Designing a Minibinder Against the Regulatory Protein RecX

The surface covered by this binder on RecX, a regulatory protein from Geovibrionaceae, was rich in arginine and lysine. It ran from a loop at the N-terminus across several helices and included a small acidic patch. The binder, 88 residues long, met it with two helices.

Target sequence: MFPKRRIRSKTPFEYAVRVLSRRDFFESEMRSKIAEHFGEDAADETIAKLKDYGYINDENARKNLIASRMRSGYGSFRIKEELREKGVDDNVTDFDDIADERYIDRKELLRSMVAKYMETKRAKSPYELKQKCIAHFYRKGYSCNEIVAVLNTEEE

Starting binder sequence: MTKEEKDEILDALDFRGDDLENLMEELKREIRYDKGELKEAQKESGGKETKAVKLIKKVIADSEAELEEAIELQNETNDAFEEVENAQ

Predicted starting complex, target first:
Amino acid sequence: MFPKRRIRSKTPFEYAVRVLSRRDFFESEMRSKIAEHFGEDAADETIAKLKDYGYINDENARKNLIASRMRSGYGSFRIKEELREKGVDDNVTDFDDIADERYIDRKELLRSMVAKYMETKRAKSPYELKQKCIAHFYRKGYSCNEIVAVLNTEEE
Amino acid sequence: MTKEEKDEILDALDFRGDDLENLMEELKREIRYDKGELKEAQKESGGKETKAVKLIKKVIADSEAELEEAIELQNETNDAFEEVENAQ
Repeated sequence: MFPKRRIRSKTPFEYAVRVLSRRDFFESEMRSKIAEHFGEDAADETIAKLKDYGYINDENARKNLIASRMRSGYGSFRIKEELREKGVDDNVTDFDDIADERYIDRKELLRSMVAKYMETKRAKSPYELKQKCIAHFYRKGYSCNEIVAVLNTEEE
Repeated sequence: MTKEEKDEILDALDFRGDDLENLMEELKREIRYDKGELKEAQKESGGKETKAVKLIKKVIADSEAELEEAIELQNETNDAFEEVENAQ
């Protein structure tokens, strides 16, 4: 479906290092990309070397993905869904620790987005606007409790 | 063109190709998620064309258009790569 891009790299390892310099990869993602250009046997061999050198680390990739999505305004439920799609079972609730480590103020991010929503959207009543806001951010992956807490603060 | 100039252009095209590949993957992921949201909104509305349904449909359509443009740019990038690679 997507056009296969042309690459300069002549070896699987050179390719992997080049793309890793620009973003993190889960092991499964990197294996698939190497296999696409160089075949499955080359992918298995290269993955083993990348892990041995510490160039691929699924725990670090997971933390970086979580932080990136938080900065983009996604809530925990949507982020967990993306992790599951990538084959990462994340039953650990370390999102607060990651946010603190990365200096991400999730409450302020949500507050800012909610404030903009309430300022720019229209409804028949303030109650209806509030309900629309809750539905909107719930779908972005936030809990109803988080959204309501922010809405109550904005009223003060 | 010199070997150095050729290498610089191919590196830039490789870089652009990588950027476009990542963009296409992100857009595909967003479209998949938004289509799931559309399904839930349609279920909640009983199939009625509410403002929420219309908005989600527009977001999806805009993302699909952006994905199509990225695909076209990747084809152009591949063509340029081949042309420069074969230059004398």

All structures and binding effects described here were computed, and none was measured experimentally. Each round added mutations to the incumbent, the best design so far. Residues belong to the binder unless identified as the target's.

Round 1. Y33W and N75H changed one residue in each helix. Y33 had rested against target R78 and hydrogen-bonded to the backbone of target R139, while N75 touched target P3. The variant was predicted to be far less able to bind. Both new rings kept the packing, but the hydrogen bond disappeared, as did a salt bridge from D11 to target R18. These polar losses may explain the result.

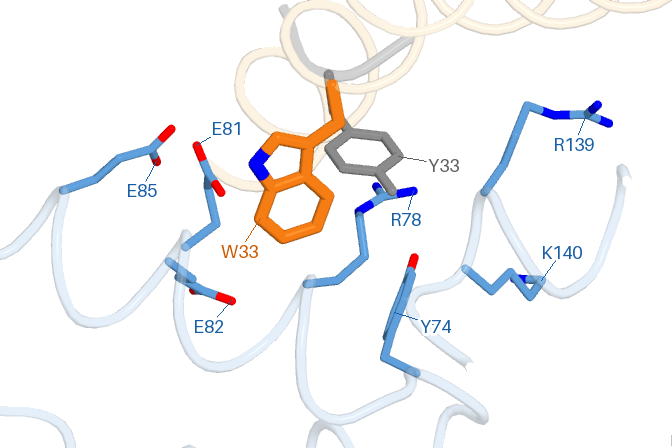
Y33W near target R78 and R139, with the old side chain gray, the new one orange and target residues blue. The close-ups each come from a single predicted structure, whose polar contacts are dashed; the discussion ignores those that don't recur across predictions.

Round 2. D11G and E25D altered two helix 1 acids, the first paired with target R18 and the second with target R23 and K33. Predicted affinity fell sharply relative to the incumbent. G11 made no salt bridge, and the shorter D25 reached only target K33. Lost charge pairing was a likely cause, and glycine may also have loosened the helix.

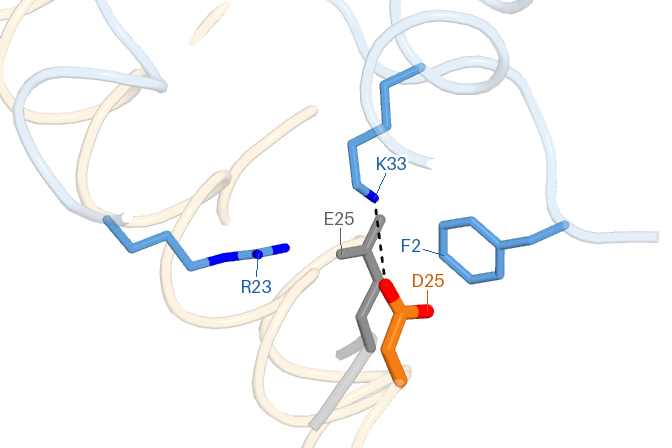
E25D with target F2, R23 and K33.

Round 3. R16I in helix 1 and E72K in helix 2 replaced residues with no lasting target contact. Under these mutations, computed affinity went down steeply. The binder could no longer be placed reliably on the target, so no contacts were available to explain the loss.

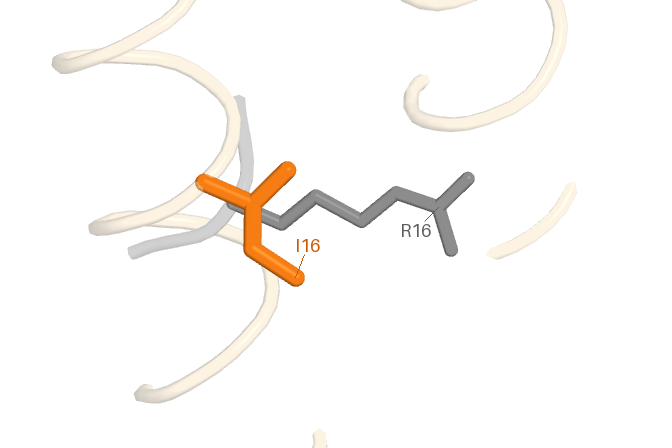
R16I, with no target residue close enough to be drawn.

Round 4. Y33F removed the hydroxyl from the tyrosine that met target R78 and R139, and E85K reversed a helix 2 charge paired with target R6. Modelled binding was far worse than the incumbent's, and no dependable bound arrangement emerged. Phenylalanine cannot form a side-chain hydrogen bond and lysine would be expected to repel arginine, so either mutation could have been responsible.

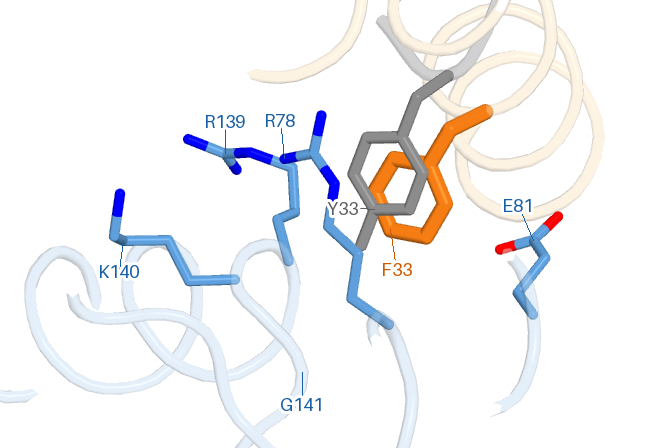
Y33F with target R78, E81 and R139.

Round 5. D18E lengthened a helix 1 acid that bridged to target R5 and R22, while Y33Q replaced the ring lying against target R78. According to the model, the pair likely diminished binding. E18 lay against target R5, V19 and R22 and paired with target R5 and K33. Q33 hydrogen-bonded to target R78 but lost the packing and the bond to target R139. Every replacement of Y33 had accompanied a decline, suggesting a need for tyrosine, although none was tested alone.

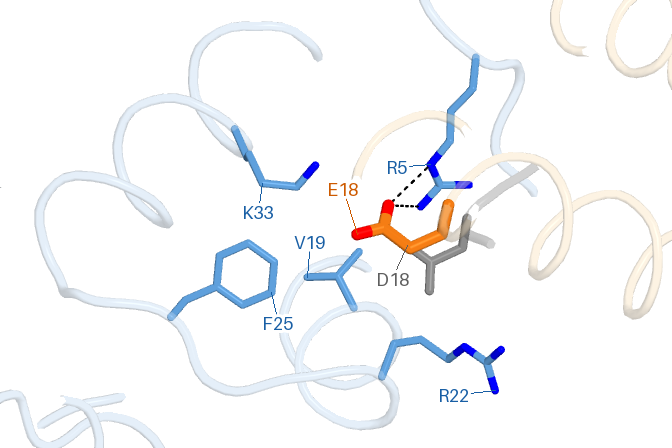
D18E among target R5, V19, R22 and K33.

Round 6. D34S and E40L removed two helix 1 acids, of which D34 had grazed target R78 and E40 had no regular partner. The binder carrying them roughly matched the incumbent in predicted binding and was not kept. Neither new residue engaged the target, so both positions seemed peripheral in this design.

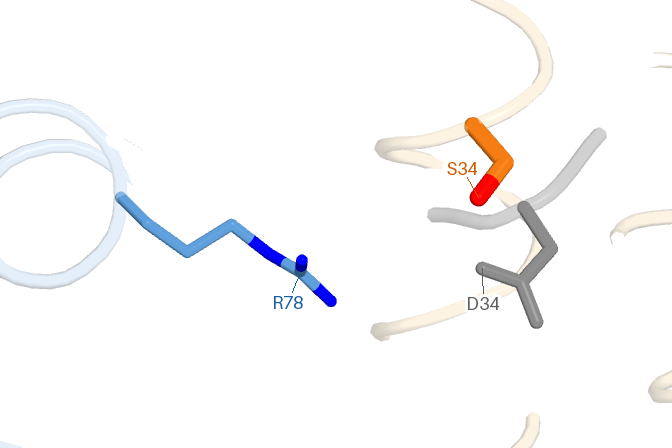
D34S beside target R78.

Round 7. E40A changed the same unengaged position, and Q74Y enlarged a helix 2 residue touching target P3. The variant was predicted to be less able to bind. The new tyrosine lay against target F2, P3 and R5 and hydrogen-bonded to that proline's backbone, but D18 traded target R22 for target R18. Since position 40 had tolerated leucine, the bulky ring was the likelier cause, perhaps by shifting the target's loop.

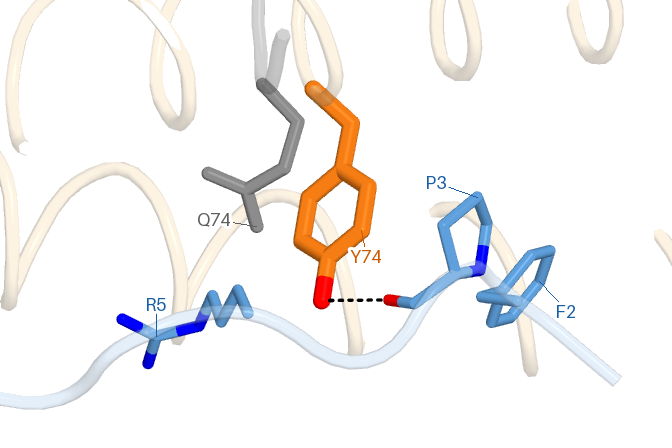
Q74Y with target F2, P3 and R5.

Round 8. D7S and G17S placed serines in helix 1, where D7 had paired with target R8 and G17 had brushed target R5. Computed affinity fell far below the incumbent's, and the bound structure was too uncertain to read. A missing salt bridge or crowding at position 17 was plausible, but neither could be confirmed.

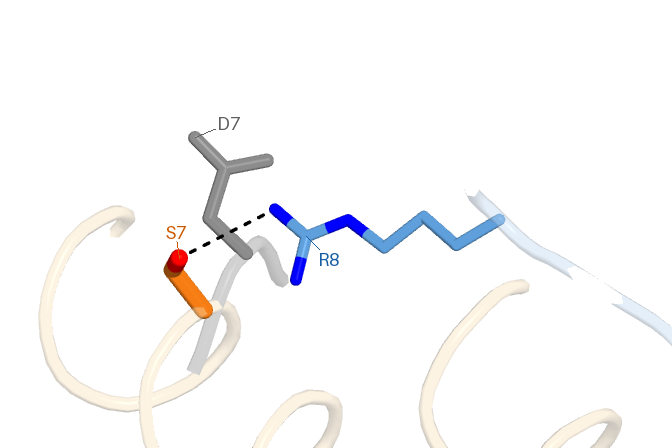
D7S beside target R8.

Round 9. D18I replaced the acid paired with target R5 and R22, and V59A trimmed a helix 2 residue that had no steady partner. Predicted affinity went up, and the variant became the incumbent. I18 settled against target R18, V19 and R22, while A59 only skimmed target R139. Valine and the hydrocarbon stems of arginines can form a nonpolar patch, which probably suited isoleucine, although the two mutations were not separated.

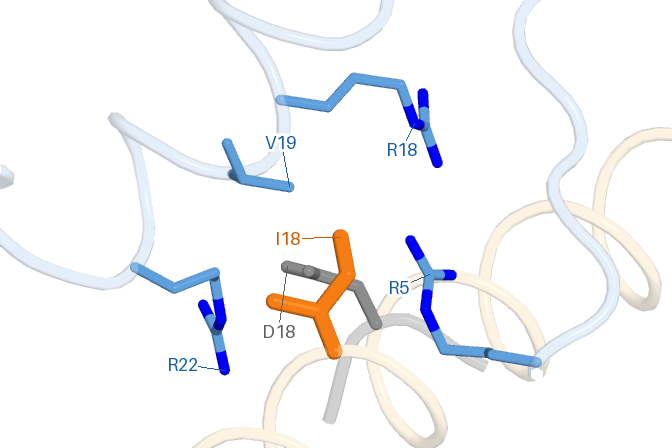
D18I among target R5, R18, V19 and R22.

Round 10. G17E and N22E added acids to helix 1, where G17 had lain near target R5 and N22 had hydrogen-bonded to target R23. Modelled binding was much worse than that of the new incumbent. E17 paired with target R5 and E22 with target R23 and K33, yet E25 lost target R23 and I18 lost target R22. The added acids may have competed for side chains that were already well engaged.

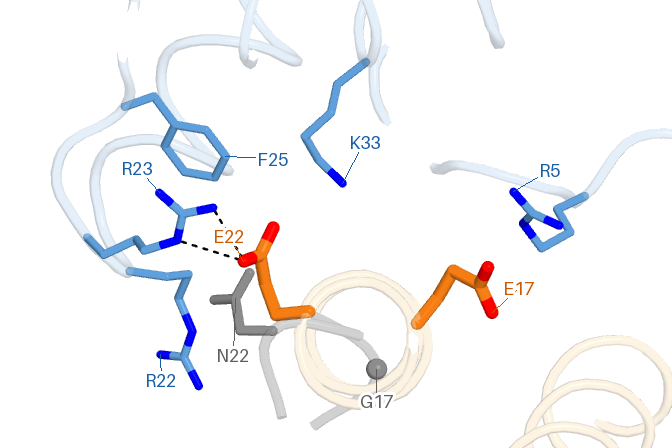
N22E and G17E with target R5, R22, R23, F25 and K33.

Round 11. D7E and D14E lengthened two helix 1 acids. D7 had paired with target R8, and D14 had bridged target R5 and R18, with a backbone hydrogen bond to the former. The model indicated that binding likely diminished. E7 kept its partner, whereas E14 lost both links to target R5, suggesting that position 14 needed aspartate's shorter reach.

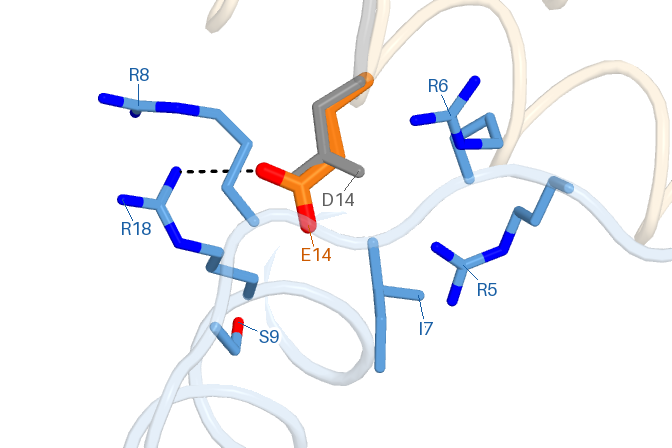
D14E with target R5, R8 and R18.

Round 12. In helix 1, F15K replaced a ring resting on target R18 and R22, and R32E reversed a charge paired with target E85. This binder was predicted to underperform the incumbent. K15 scarcely reached the two arginines, and E32 had no stable contact. Each mutation put a charge near its own kind, which probably added to the cost of the lost interactions.

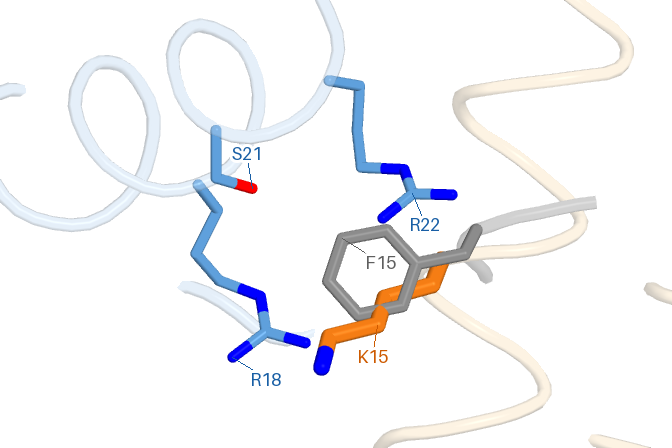
F15K with target R18, S21 and R22.

Round 13. E26K changed an unengaged helix 1 residue, and Q74M replaced the glutamine lying against target P3 and R5. The variant was expected to be about as able to bind, and the incumbent stayed. K26 only brushed target Y74, while M74 preserved the packing, apparently because methionine resembles glutamine in size and flexibility.

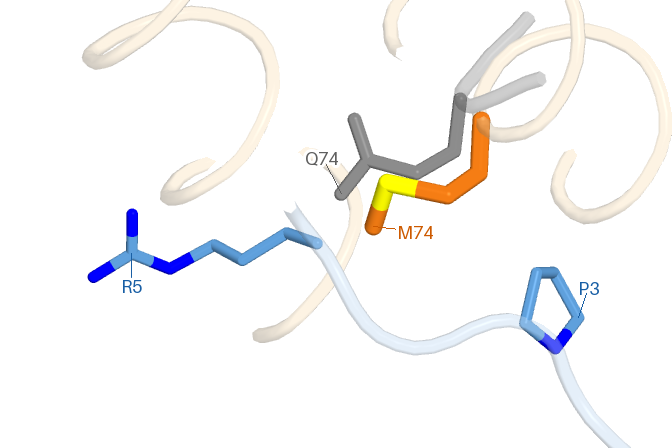
Q74M beside target P3 and R5.

Round 14. F15E replaced the ring on target R18 and R22, and R29H changed a helix 1 arginine paired with target E82 but close to target K86. Predicted affinity fell relative to the incumbent. E15 bridged to target R22 but left target R18, and H29 exchanged the salt bridge for a hydrogen bond to target E85. The new polar contacts seemingly did not repay those surrendered.

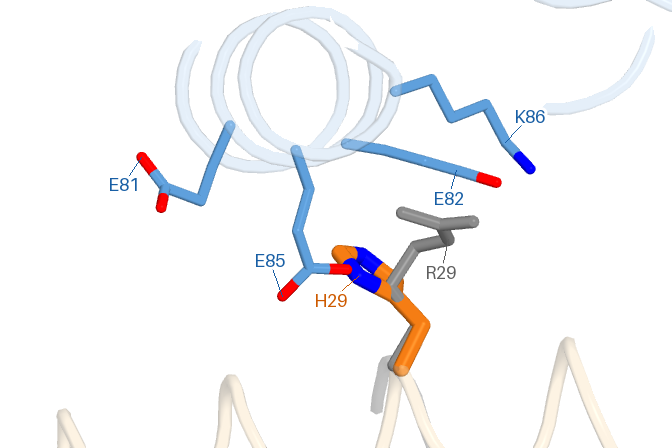
R29H with target E81, E82, E85 and K86.

Round 15. I18D restored aspartate where isoleucine had covered target R18, V19 and R22, and Q74Y again enlarged the residue on target P3 and R5. Computed affinity went down markedly. D18 paired with target R5 and R18 but gave up the packing, while the tyrosine repeated its round 7 contacts. The larger decline here, with A59 still present, supported the inference that I18 had contributed in round 9.

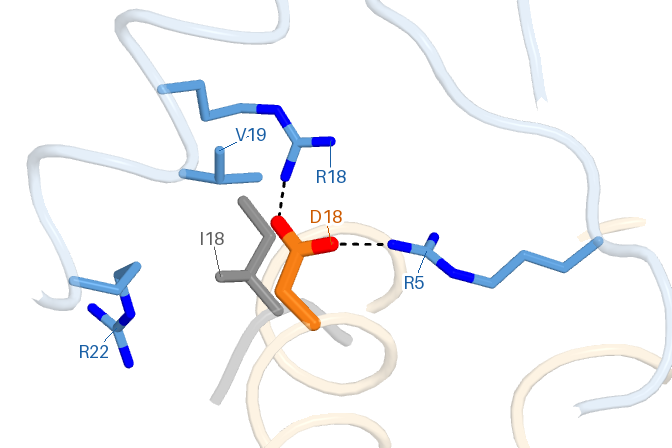
I18D among target R5, R18, V19 and R22.

Round 16. E25K reversed the acid between target R23 and K33, and E82N neutralized a helix 2 acid paired with target R6. Modelled binding was worse than the incumbent's. K25 sat beside two positive side chains, and N82 held target R6 by only a hydrogen bond. Repulsion and lost salt bridges were the likely reasons.

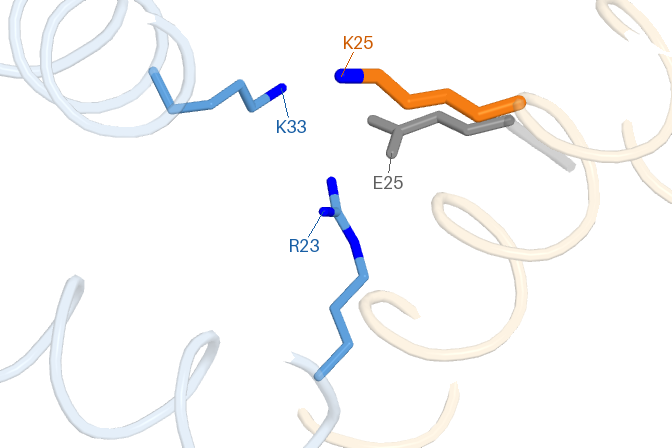
E25K with target R23 and K33.

Round 17. F15T and D19A shrank two helix 1 residues, the ring on target R18 and R22 and an acid paired with target R22. By the model's account, they likely diminished binding greatly. T15 hydrogen-bonded to target R18, and A19 hardly reached target R22. That arginine had lost both a packing partner and a countercharge, which may explain the decline.

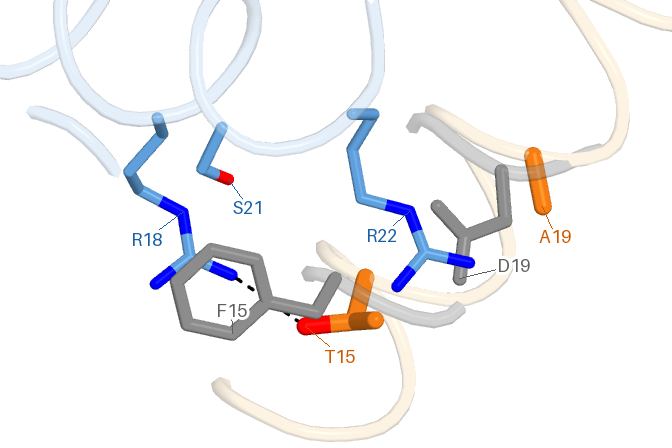
F15T and D19A with target R18, S21 and R22.

Round 18. E37L replaced a helix 1 acid that grazed target Y138, and K51A removed a helix 2 lysine paired with target E128. The binder carrying both was predicted to outperform the incumbent and replaced it. L37 lay against target R139, while A51 only skimmed target K132. In addition, L55 now rested on target A135 and H136, and A59 on target R139. Removing two charged side chains may have let these surfaces pack more closely, though neither mutation could be credited alone.

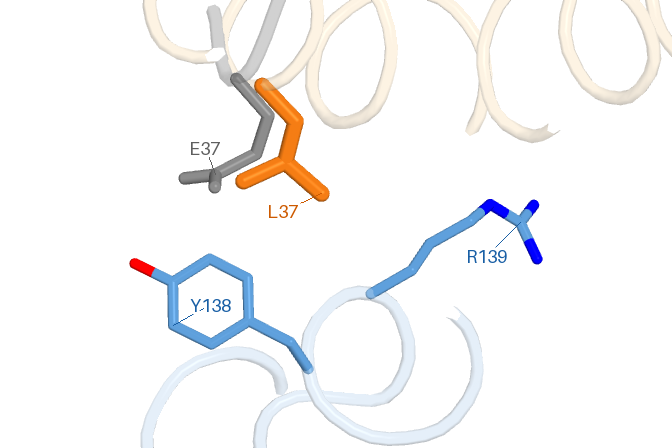
E37L beside target Y138 and R139.

The best design overall came from round 18 and carried D18I, E37L, K51A and V59A. It was predicted to bind far better than the starting design, and its interface was modelled with confidence.

Final binder sequence: MTKEEKDEILDALDFRGIDLENLMEELKREIRYDKGLLKEAQKESGGKETAAVKLIKKAIADSEAELEEAIELQNETNDAFEEVENAQ

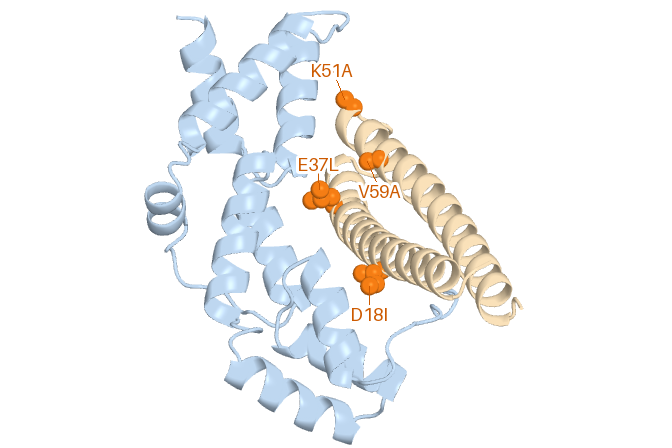
The final complex, with the target pale blue, the binder pale orange and the side chains changed by D18I, E37L, K51A and V59A as orange spheres.

The predictions favored precisely placed acids against this basic target. In helix 1, D7, D11, D14, D19, E21 and E25 engaged target R5, R8, R18, R22, R23 and K33, while E82 and E85 of helix 2 held target R6. R29 and R32 answered the acidic patch at target E82 and E85. The predictions also favored nonpolar packing against arginines, with F15 and I18 on target R18 and R22 and with L37, L55 and A59 around target A135, H136 and R139. Tyrosine was preferred at position 33, and a flexible glutamine or methionine at 74.

Because mutations came in pairs, these single-position preferences remain inferences. On that evidence, the changes to avoid were removing or reversing the paired charges above, altering the reach of D14 or E25, adding acids at 17 and 22, replacing the rings at 15 and 33, and placing tyrosine at 74.